# Side-chain swaps in a minibinder against a Thermomonosporaceae polyketide cyclase/dehydrase

The binder covers a mostly helical surface of a polyketide cyclase/dehydrase from Thermomonosporaceae, where a run of leucines lies beside several arginines and a loop bearing a phenylalanine. The binder is a helical miniprotein of 63 residues.

Target sequence: MSRVAVSAQAVSTASAERLFAVLTDWPRHGEWMPFTRAEGGQGVGAELRGWTGIGPVGFLDTMVITEWTPGRRVAVRHTGRLVRGEAYFETAPLPAGGTVVWAERLELPLGPLGRAGWLLIGPLVRALMRLGLRRLARLAERDEGAAPPGRAR

Starting binder sequence: SEIDEEVARGAIQLAKIMKKQGYTVRELFEDYDAEEMKILRDYLRKNATDADDEEFLAYLEAQ

A model of the two together, with the target as the first chain:
Amino acid sequence: MSRVAVSAQAVSTASAERLFAVLTDWPRHGEWMPFTRAEGGQGVGAELRGWTGIGPVGFLDTMVITEWTPGRRVAVRHTGRLVRGEAYFETAPLPAGGTVVWAERLELPLGPLGRAGWLLIGPLVRALMRLGLRRLARLAERDEGAAPPGRAR
Amino acid sequence: SEIDEEVARGAIQLAKIMKKQGYTVRELFEDYDAEEMKILRDYLRKNATDADDEEFLAYLEAQ
Repeated sequence: MSRVAVSAQAVSTASAERLFAVLTDWPRHGEWMPFTRAEGGQGVGAELRGWTGIGPVGFLDTMVITEWTPGRRVAVRHTGRLVRGEAYFETAPLPAGGTVVWAERLELPLGPLGRAGWLLIGPLVRALMRLGLRRLARLAERDEGAAPPGRAR
Repeated sequence: SEIDEEVARGAIQLAKIMKKQGYTVRELFEDYDAEEMKILRDYLRKNATDADDEEFLAYLEAQ
């Protein structure tokens, strides 16, 4: 069984803790990751369910949380039929904000044929992840400045 | 190859869907290496039919 790795990251003026809080507020997942909706629990052993669709086509992505460090890291195992493997998000502080990393190690279902498909599909998957993390960063920054903008000035 | 063409077709269809969600053409294709871009470019030269195909091809030819 072949495995591939893909990751993306973003920087934010929001703290690592704020990034993690938005990231793990699963019902808000679709606000920063296009094509998705999610629900689930928190902490090791909790289940997550995500629906991921592109246009009229979609699939259920089921997961179990395997690591949970509040304010810093969540890792999952994909348990579905189509998406299998492991993933994590990790946030870390910067002098003026924080970073978030999203990494996936996916099992390719068709061996060499799946690897051939990954050569051309993988870059687009990374782009989706990168766009999502950029939106997550902006969402977390907006939450820190939730007071109406410019009103005091 | 036949496999290259089928995979390229799938990738271009996915790229069109992503573009409708707000990705720029540069964002769609910037992570491809030169060999992968050649496969996509060759596919589009042969098979482009709509405005998105032509926009993608123009970008890839400029790389």

All structures and binding changes are a prediction model's estimates, not measurements. Each mutant is made from, and compared with, the best design so far, called the parent.

## A11I

Binder A11, in helix 1, rests against target L120. With isoleucine here, the mutant is predicted to bind far worse. The model finds no reliable placement for it, which suggests that a branched side chain does not fit the space alanine occupies.

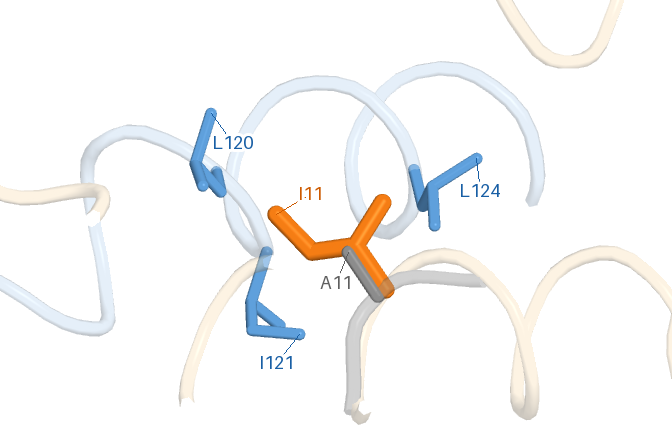
A11I overlaid on the parent's pose, with the old side chain gray, the new one orange and target L120, I121 and L124 blue. These views use one predicted model apiece and draw its polar contacts as dashes; the text goes by what most predictions agree on, which may be fewer bonds.

## A8L

Binder A8, also in helix 1, only grazes target L120. The swap to leucine is predicted to be neutral and is not kept. L8 packs against L120 while binder E36 loses its contact there, so gain and loss may cancel.

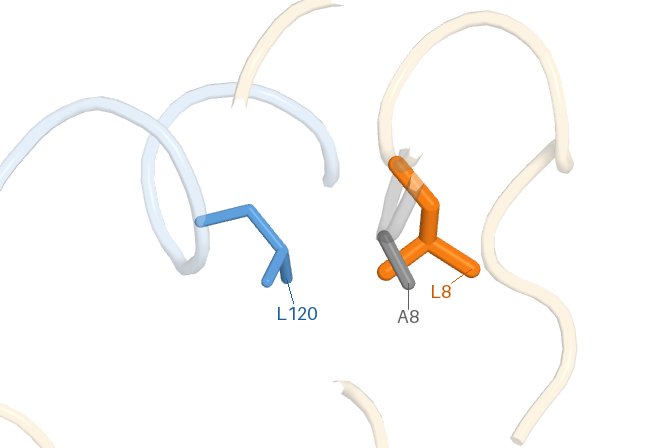
A8L beside target L120.

## L14F and D31K

Binder L14, in helix 1, contacts target I121 and L124. Binder D31, in a loop, touches target P123 and forms salt bridges with R126 and R130. The double mutant comes out far behind in the prediction. It has no dependable pose, and this result alone cannot separate the two swaps.

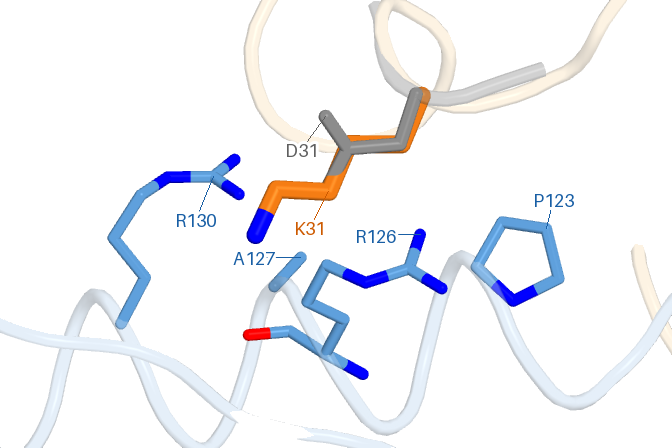
D31K in the double mutant, overlaid on the parent's pose, with target P123, R126, A127 and R130.

## D31K

This mutant changes only binder D31, the partner of target R126 and R130. It is predicted to bind far more weakly. Again no trustworthy pose emerges, probably because lysine puts a positive charge beside the arginines. The charge reversal suffices for a large loss, leaving the effect of L14F unknown.

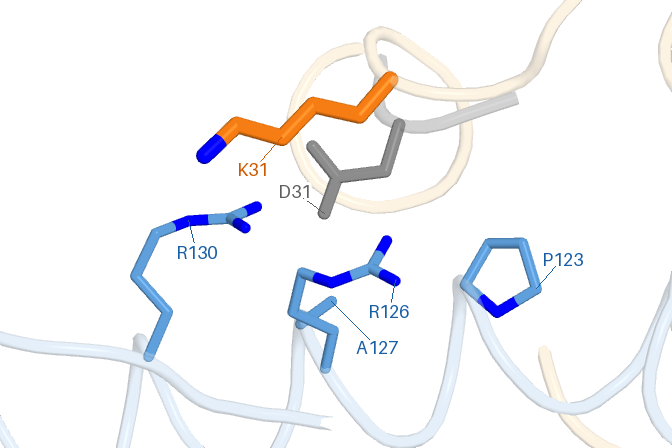
D31K overlaid on the parent's pose, with target P123, R126, A127 and R130.

## I3H

Binder I3, near the start of helix 1, makes only glancing contact with target A116. The histidine mutant is predicted to bind better and becomes the parent. H3 lies against target L113, which may secure this end of the helix.

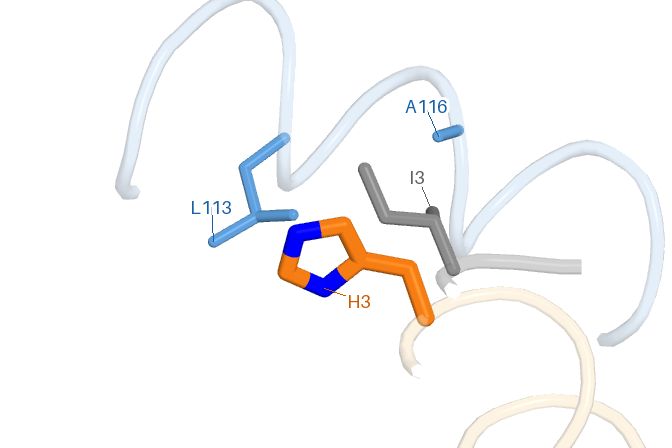
I3H with target L113 and A116.

## E36Y

Binder E36, in helix 3, lies against target L120. The swap to tyrosine is predicted to be highly damaging. The model cannot place this mutant with confidence, so contacts offer no explanation, although the ring may be too bulky for the site.

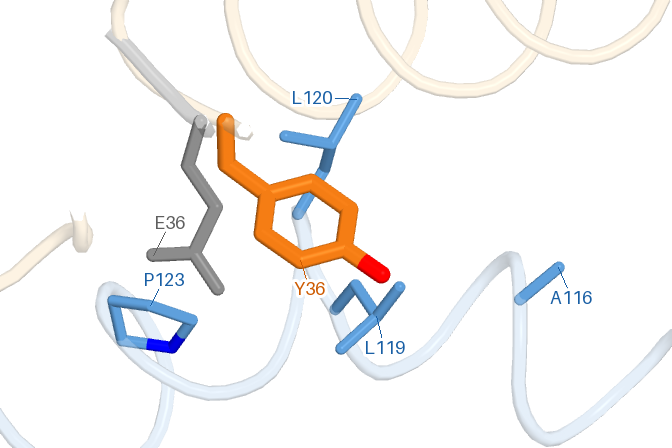
E36Y overlaid on the parent's pose, with target A116, L119, L120 and P123.

## A11S

Serine adds a hydroxyl to binder A11, whose methyl group meets target L120. The mutant is predicted to bind much worse. The binder adopts a different pose, with S11 just brushing target A127. Even a small polar addition seems ill suited to this nonpolar contact.

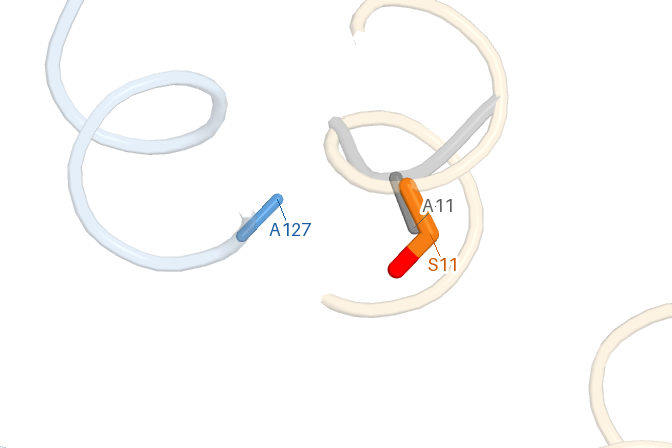
A11S near target A127, with the parent overlaid on the new pose.

## Y32M

Binder Y32, in a loop, contacts target L120, P123 and L124 and hydrogen-bonds to the L120 backbone. Methionine here is predicted to be strongly deleterious. M32 still meets P123 and L124 but loses both interactions with L120. Binder L28 and D31 also lose packing, while H3 and L14 gain some. The ring and its hydroxyl probably hold this loop against the target helix.

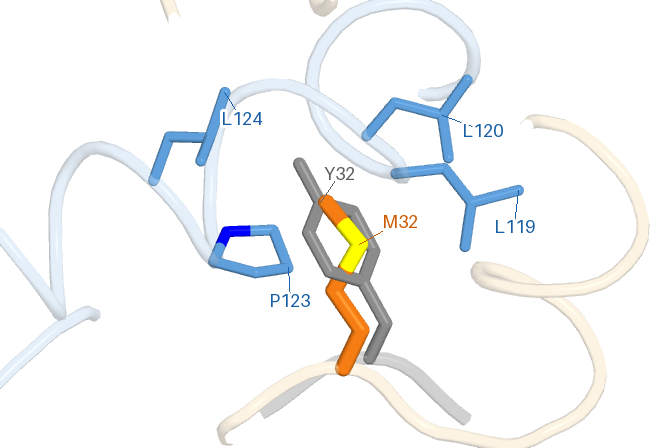
Y32M with target L119, L120, P123 and L124.

## A11I

Isoleucine again replaces binder A11 against target L120, now in the parent carrying H3. The mutant falls far behind in the prediction. I11 reaches target L124, but in a changed pose, consistent with too little room in the original arrangement.

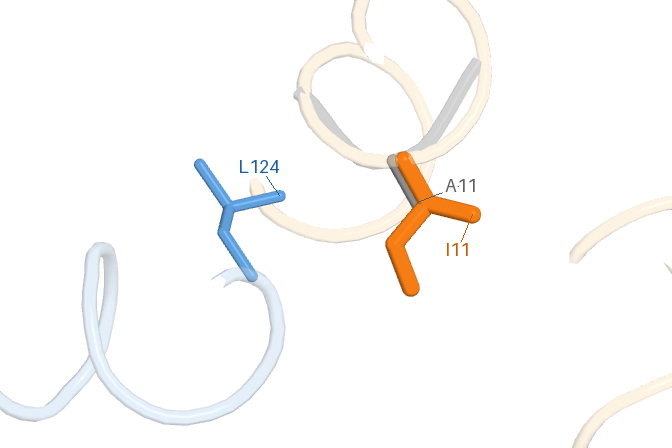
A11I near target L124, with the parent overlaid on the new pose.

## V7Q and L28M

Binder V7, in helix 1, sits against target G117 and L120, and binder L28, in helix 2, against target L124. Together the swaps are predicted to weaken binding. The pose shifts, leaving Q7 skimming target R130 and M28 without a consistent partner. Lost nonpolar packing is a plausible cause, but neither swap can be singled out.

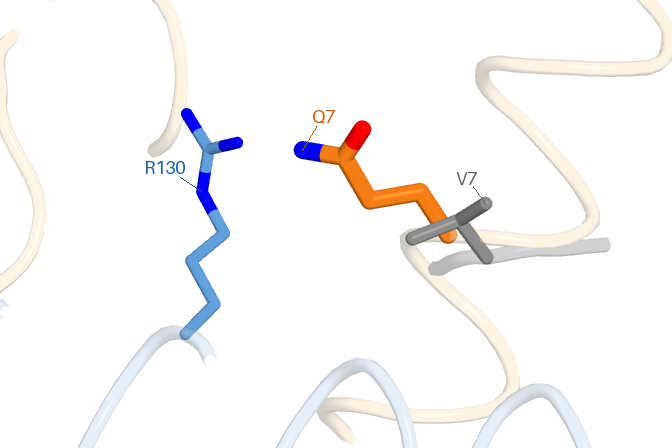
V7Q near target R130, with the parent overlaid on the new pose.

## Y23L

Binder Y23, in the loop after helix 1, contacts target L128 and L131 in the parent. With leucine, the mutant is predicted to bind much more tightly, and it becomes the parent. L23 keeps the L131 contact, and binder L14 gains one with target I121. A smaller, wholly nonpolar side chain may let the binder settle better on this leucine-rich surface.

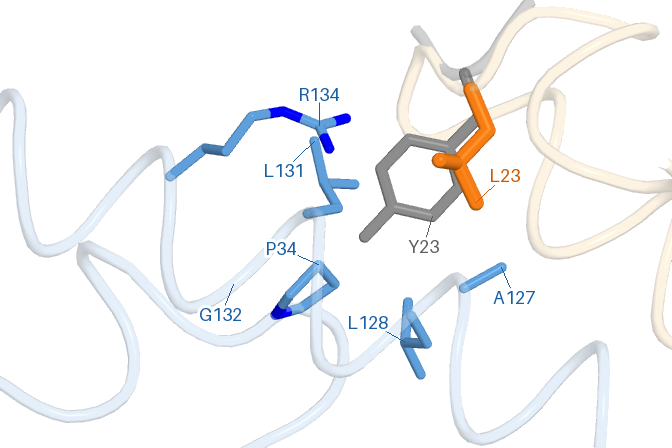
Y23L with target P34, A127, L128, L131, G132 and R134.

## A8Q

Glutamine replaces binder A8, which scarcely reaches target L120. The swap is predicted to be tolerated, with no clear gain, and the parent stays. Q8 packs against L120 as leucine did, so extra contact from this position appears to matter little.

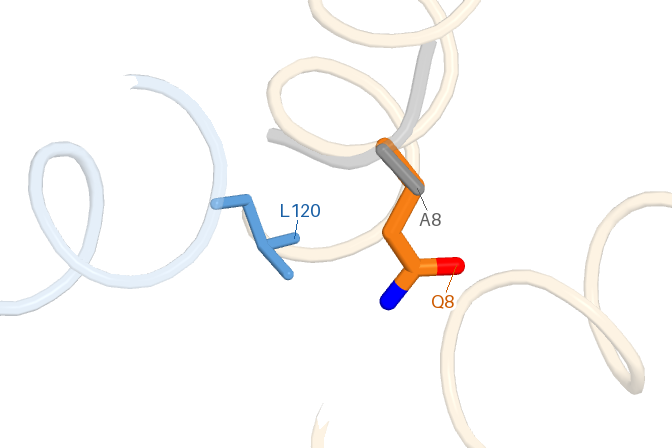
A8Q beside target L120.

## A11M

Binder A11, against target L120, is exchanged for the long, flexible methionine. Predicted binding is far weaker. M11 touches target L120, I121 and L124, and binder L23 gains target A127, but binder L14 loses I121. The added bulk probably disturbs the close fit of the helices despite the extra contacts.

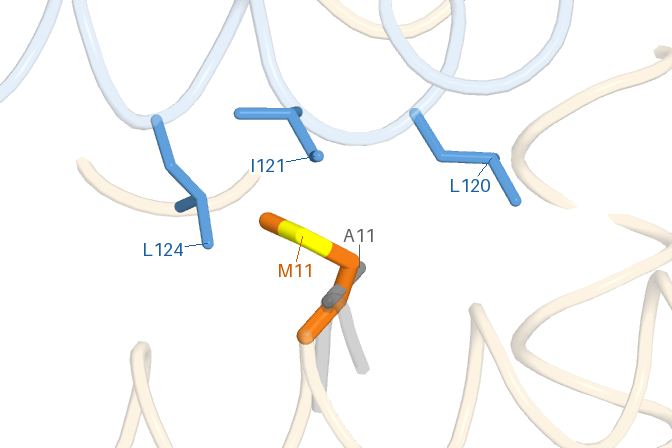
A11M with target L120, I121 and L124.

## E27I

Binder E27, in helix 2, forms a salt bridge with target R134. The isoleucine mutant comes out far behind in the prediction. I27 only skims target A127 and L131, and binder I17, M18 and Q21 lose contact with target F35, A127 and P34, respectively. The charge pair may anchor this whole side of the interface.

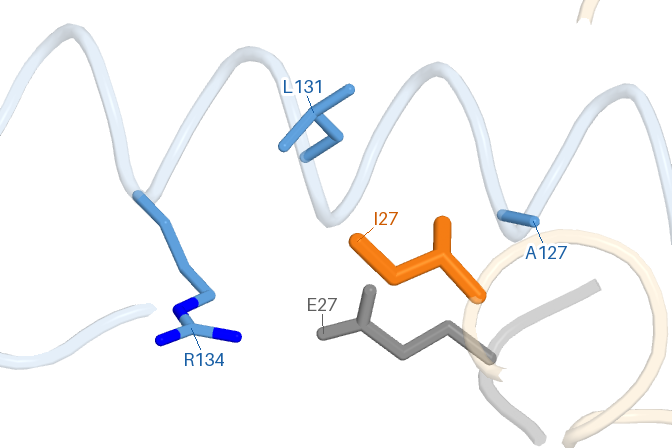
E27I with target A127, L131 and R134.

## L14W

Tryptophan replaces binder L14, which rests on target I121 and L124. The mutant is predicted to bind worse. W14 instead meets I54 on a target strand, while binder L23 picks up target A127. The large ring apparently cannot take leucine's place against the helix.

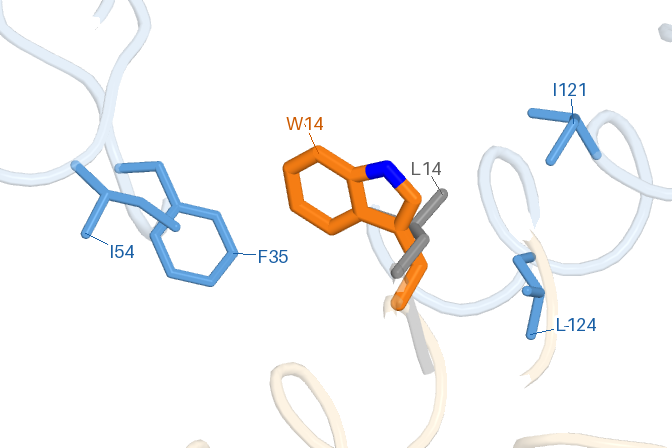
L14W with target F35, I54, I121 and L124.

## L28K and E36D

Binder L28 contacts target L124, and binder E36 contacts target L120. Swapping them for lysine and aspartate is predicted to be severely damaging. No reliable pose results. A charge against L124 could be costly, but the shorter acid at position 36 may also contribute.

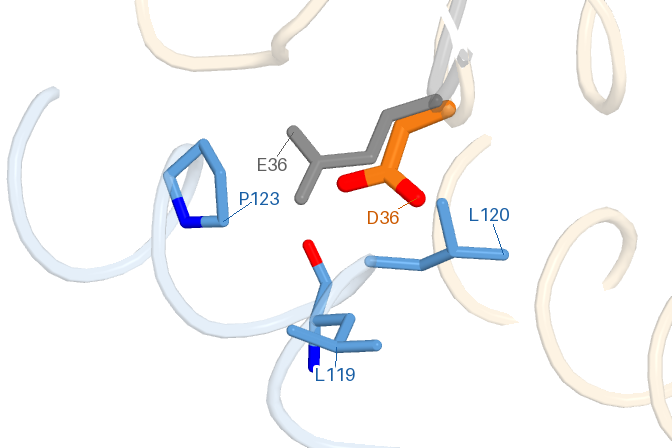
E36D in the double mutant, overlaid on the parent's pose, with target L119, L120 and P123.

## L28A

Alanine shortens binder L28, which packs against target L124. This mutant is predicted to bind more weakly. A28 hardly reaches target L124 and A127; binder L14 loses target I121, while binder L23 gains A127. Leucine's bulk seems to help fill the space beside L124.

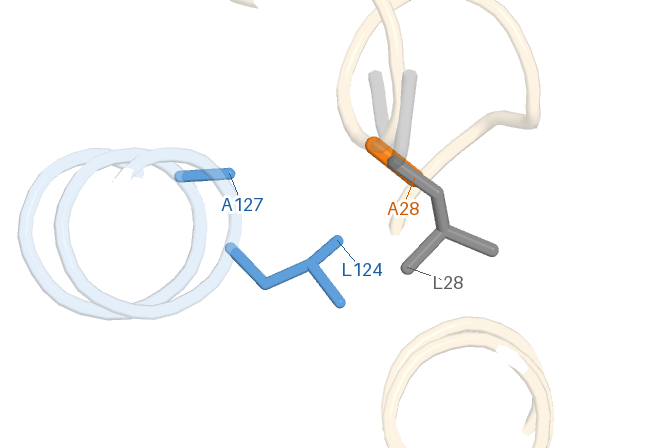
L28A with target L124 and A127.

## Q21V and E36G

Binder Q21, late in helix 1, touches target P34 and F35 and makes a backbone hydrogen bond to R135, while binder E36 lies on target L120. The double mutant comes out ahead in the prediction, and both swaps are kept. V21 retains the glutamine's contacts, whereas G36 only grazes target L119 and L120. Binder L23 gains target A127 and L128, binder V7 shifts from target G117 to A116, and binder L14 loses target I121. Valine may suit the nonpolar loop, and glycine may relieve crowding, but neither is tested alone.

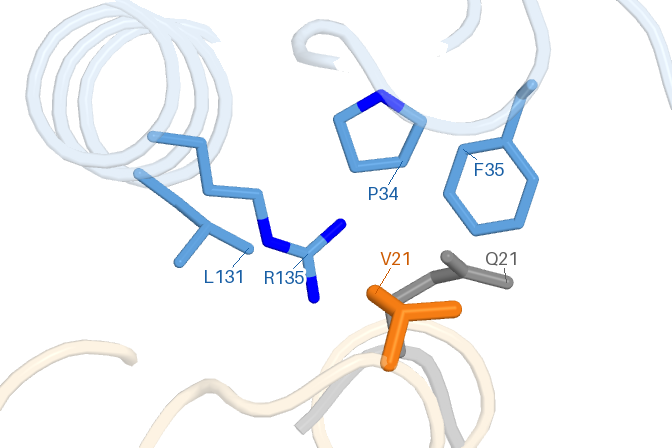
Q21V with target P34, F35, L131 and R135.

## The final design and the target's preferences

The best design in the series carries I3H, Q21V, Y23L and E36G. It is predicted to bind far better than the start, with a confidently modelled interface.

Final binder sequence: SEHDEEVARGAIQLAKIMKKVGLTVRELFEDYDAEGMKILRDYLRKNATDADDEEFLAYLEAQ

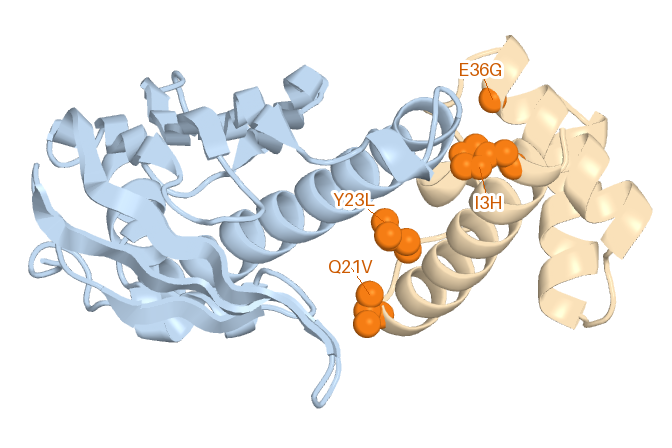
The final complex, with the target pale blue, the binder pale orange and side chains that differ from the start as orange spheres.

The predictions favor a closely fitted nonpolar face over target L120 and L124. On the binder, this means alanine at 11, leucine at 14 and 28, and tyrosine at 32 for both packing and a hydrogen bond to the target backbone. Binder V7, A15, M18, I39 and L40 complete that face, though none is tested alone. At one end, leucine is preferred to tyrosine at binder position 23, against target A127, L128 and L131. At the other, histidine is preferred at position 3, where it hydrogen-bonds to the backbone of target P112, L113 and G114 in the final model.

The predictions also favor acidic side chains at binder positions 27 and 31, facing target R134 and R130. Binder V21 and G36 are supported only as a pair, and position 8 accepts either leucine or glutamine. The changes to avoid are a larger or polar residue at 11, tryptophan at 14, loss of the acid at 27, truncation at 28, a positive charge at 31, methionine at 32 and tyrosine at 36.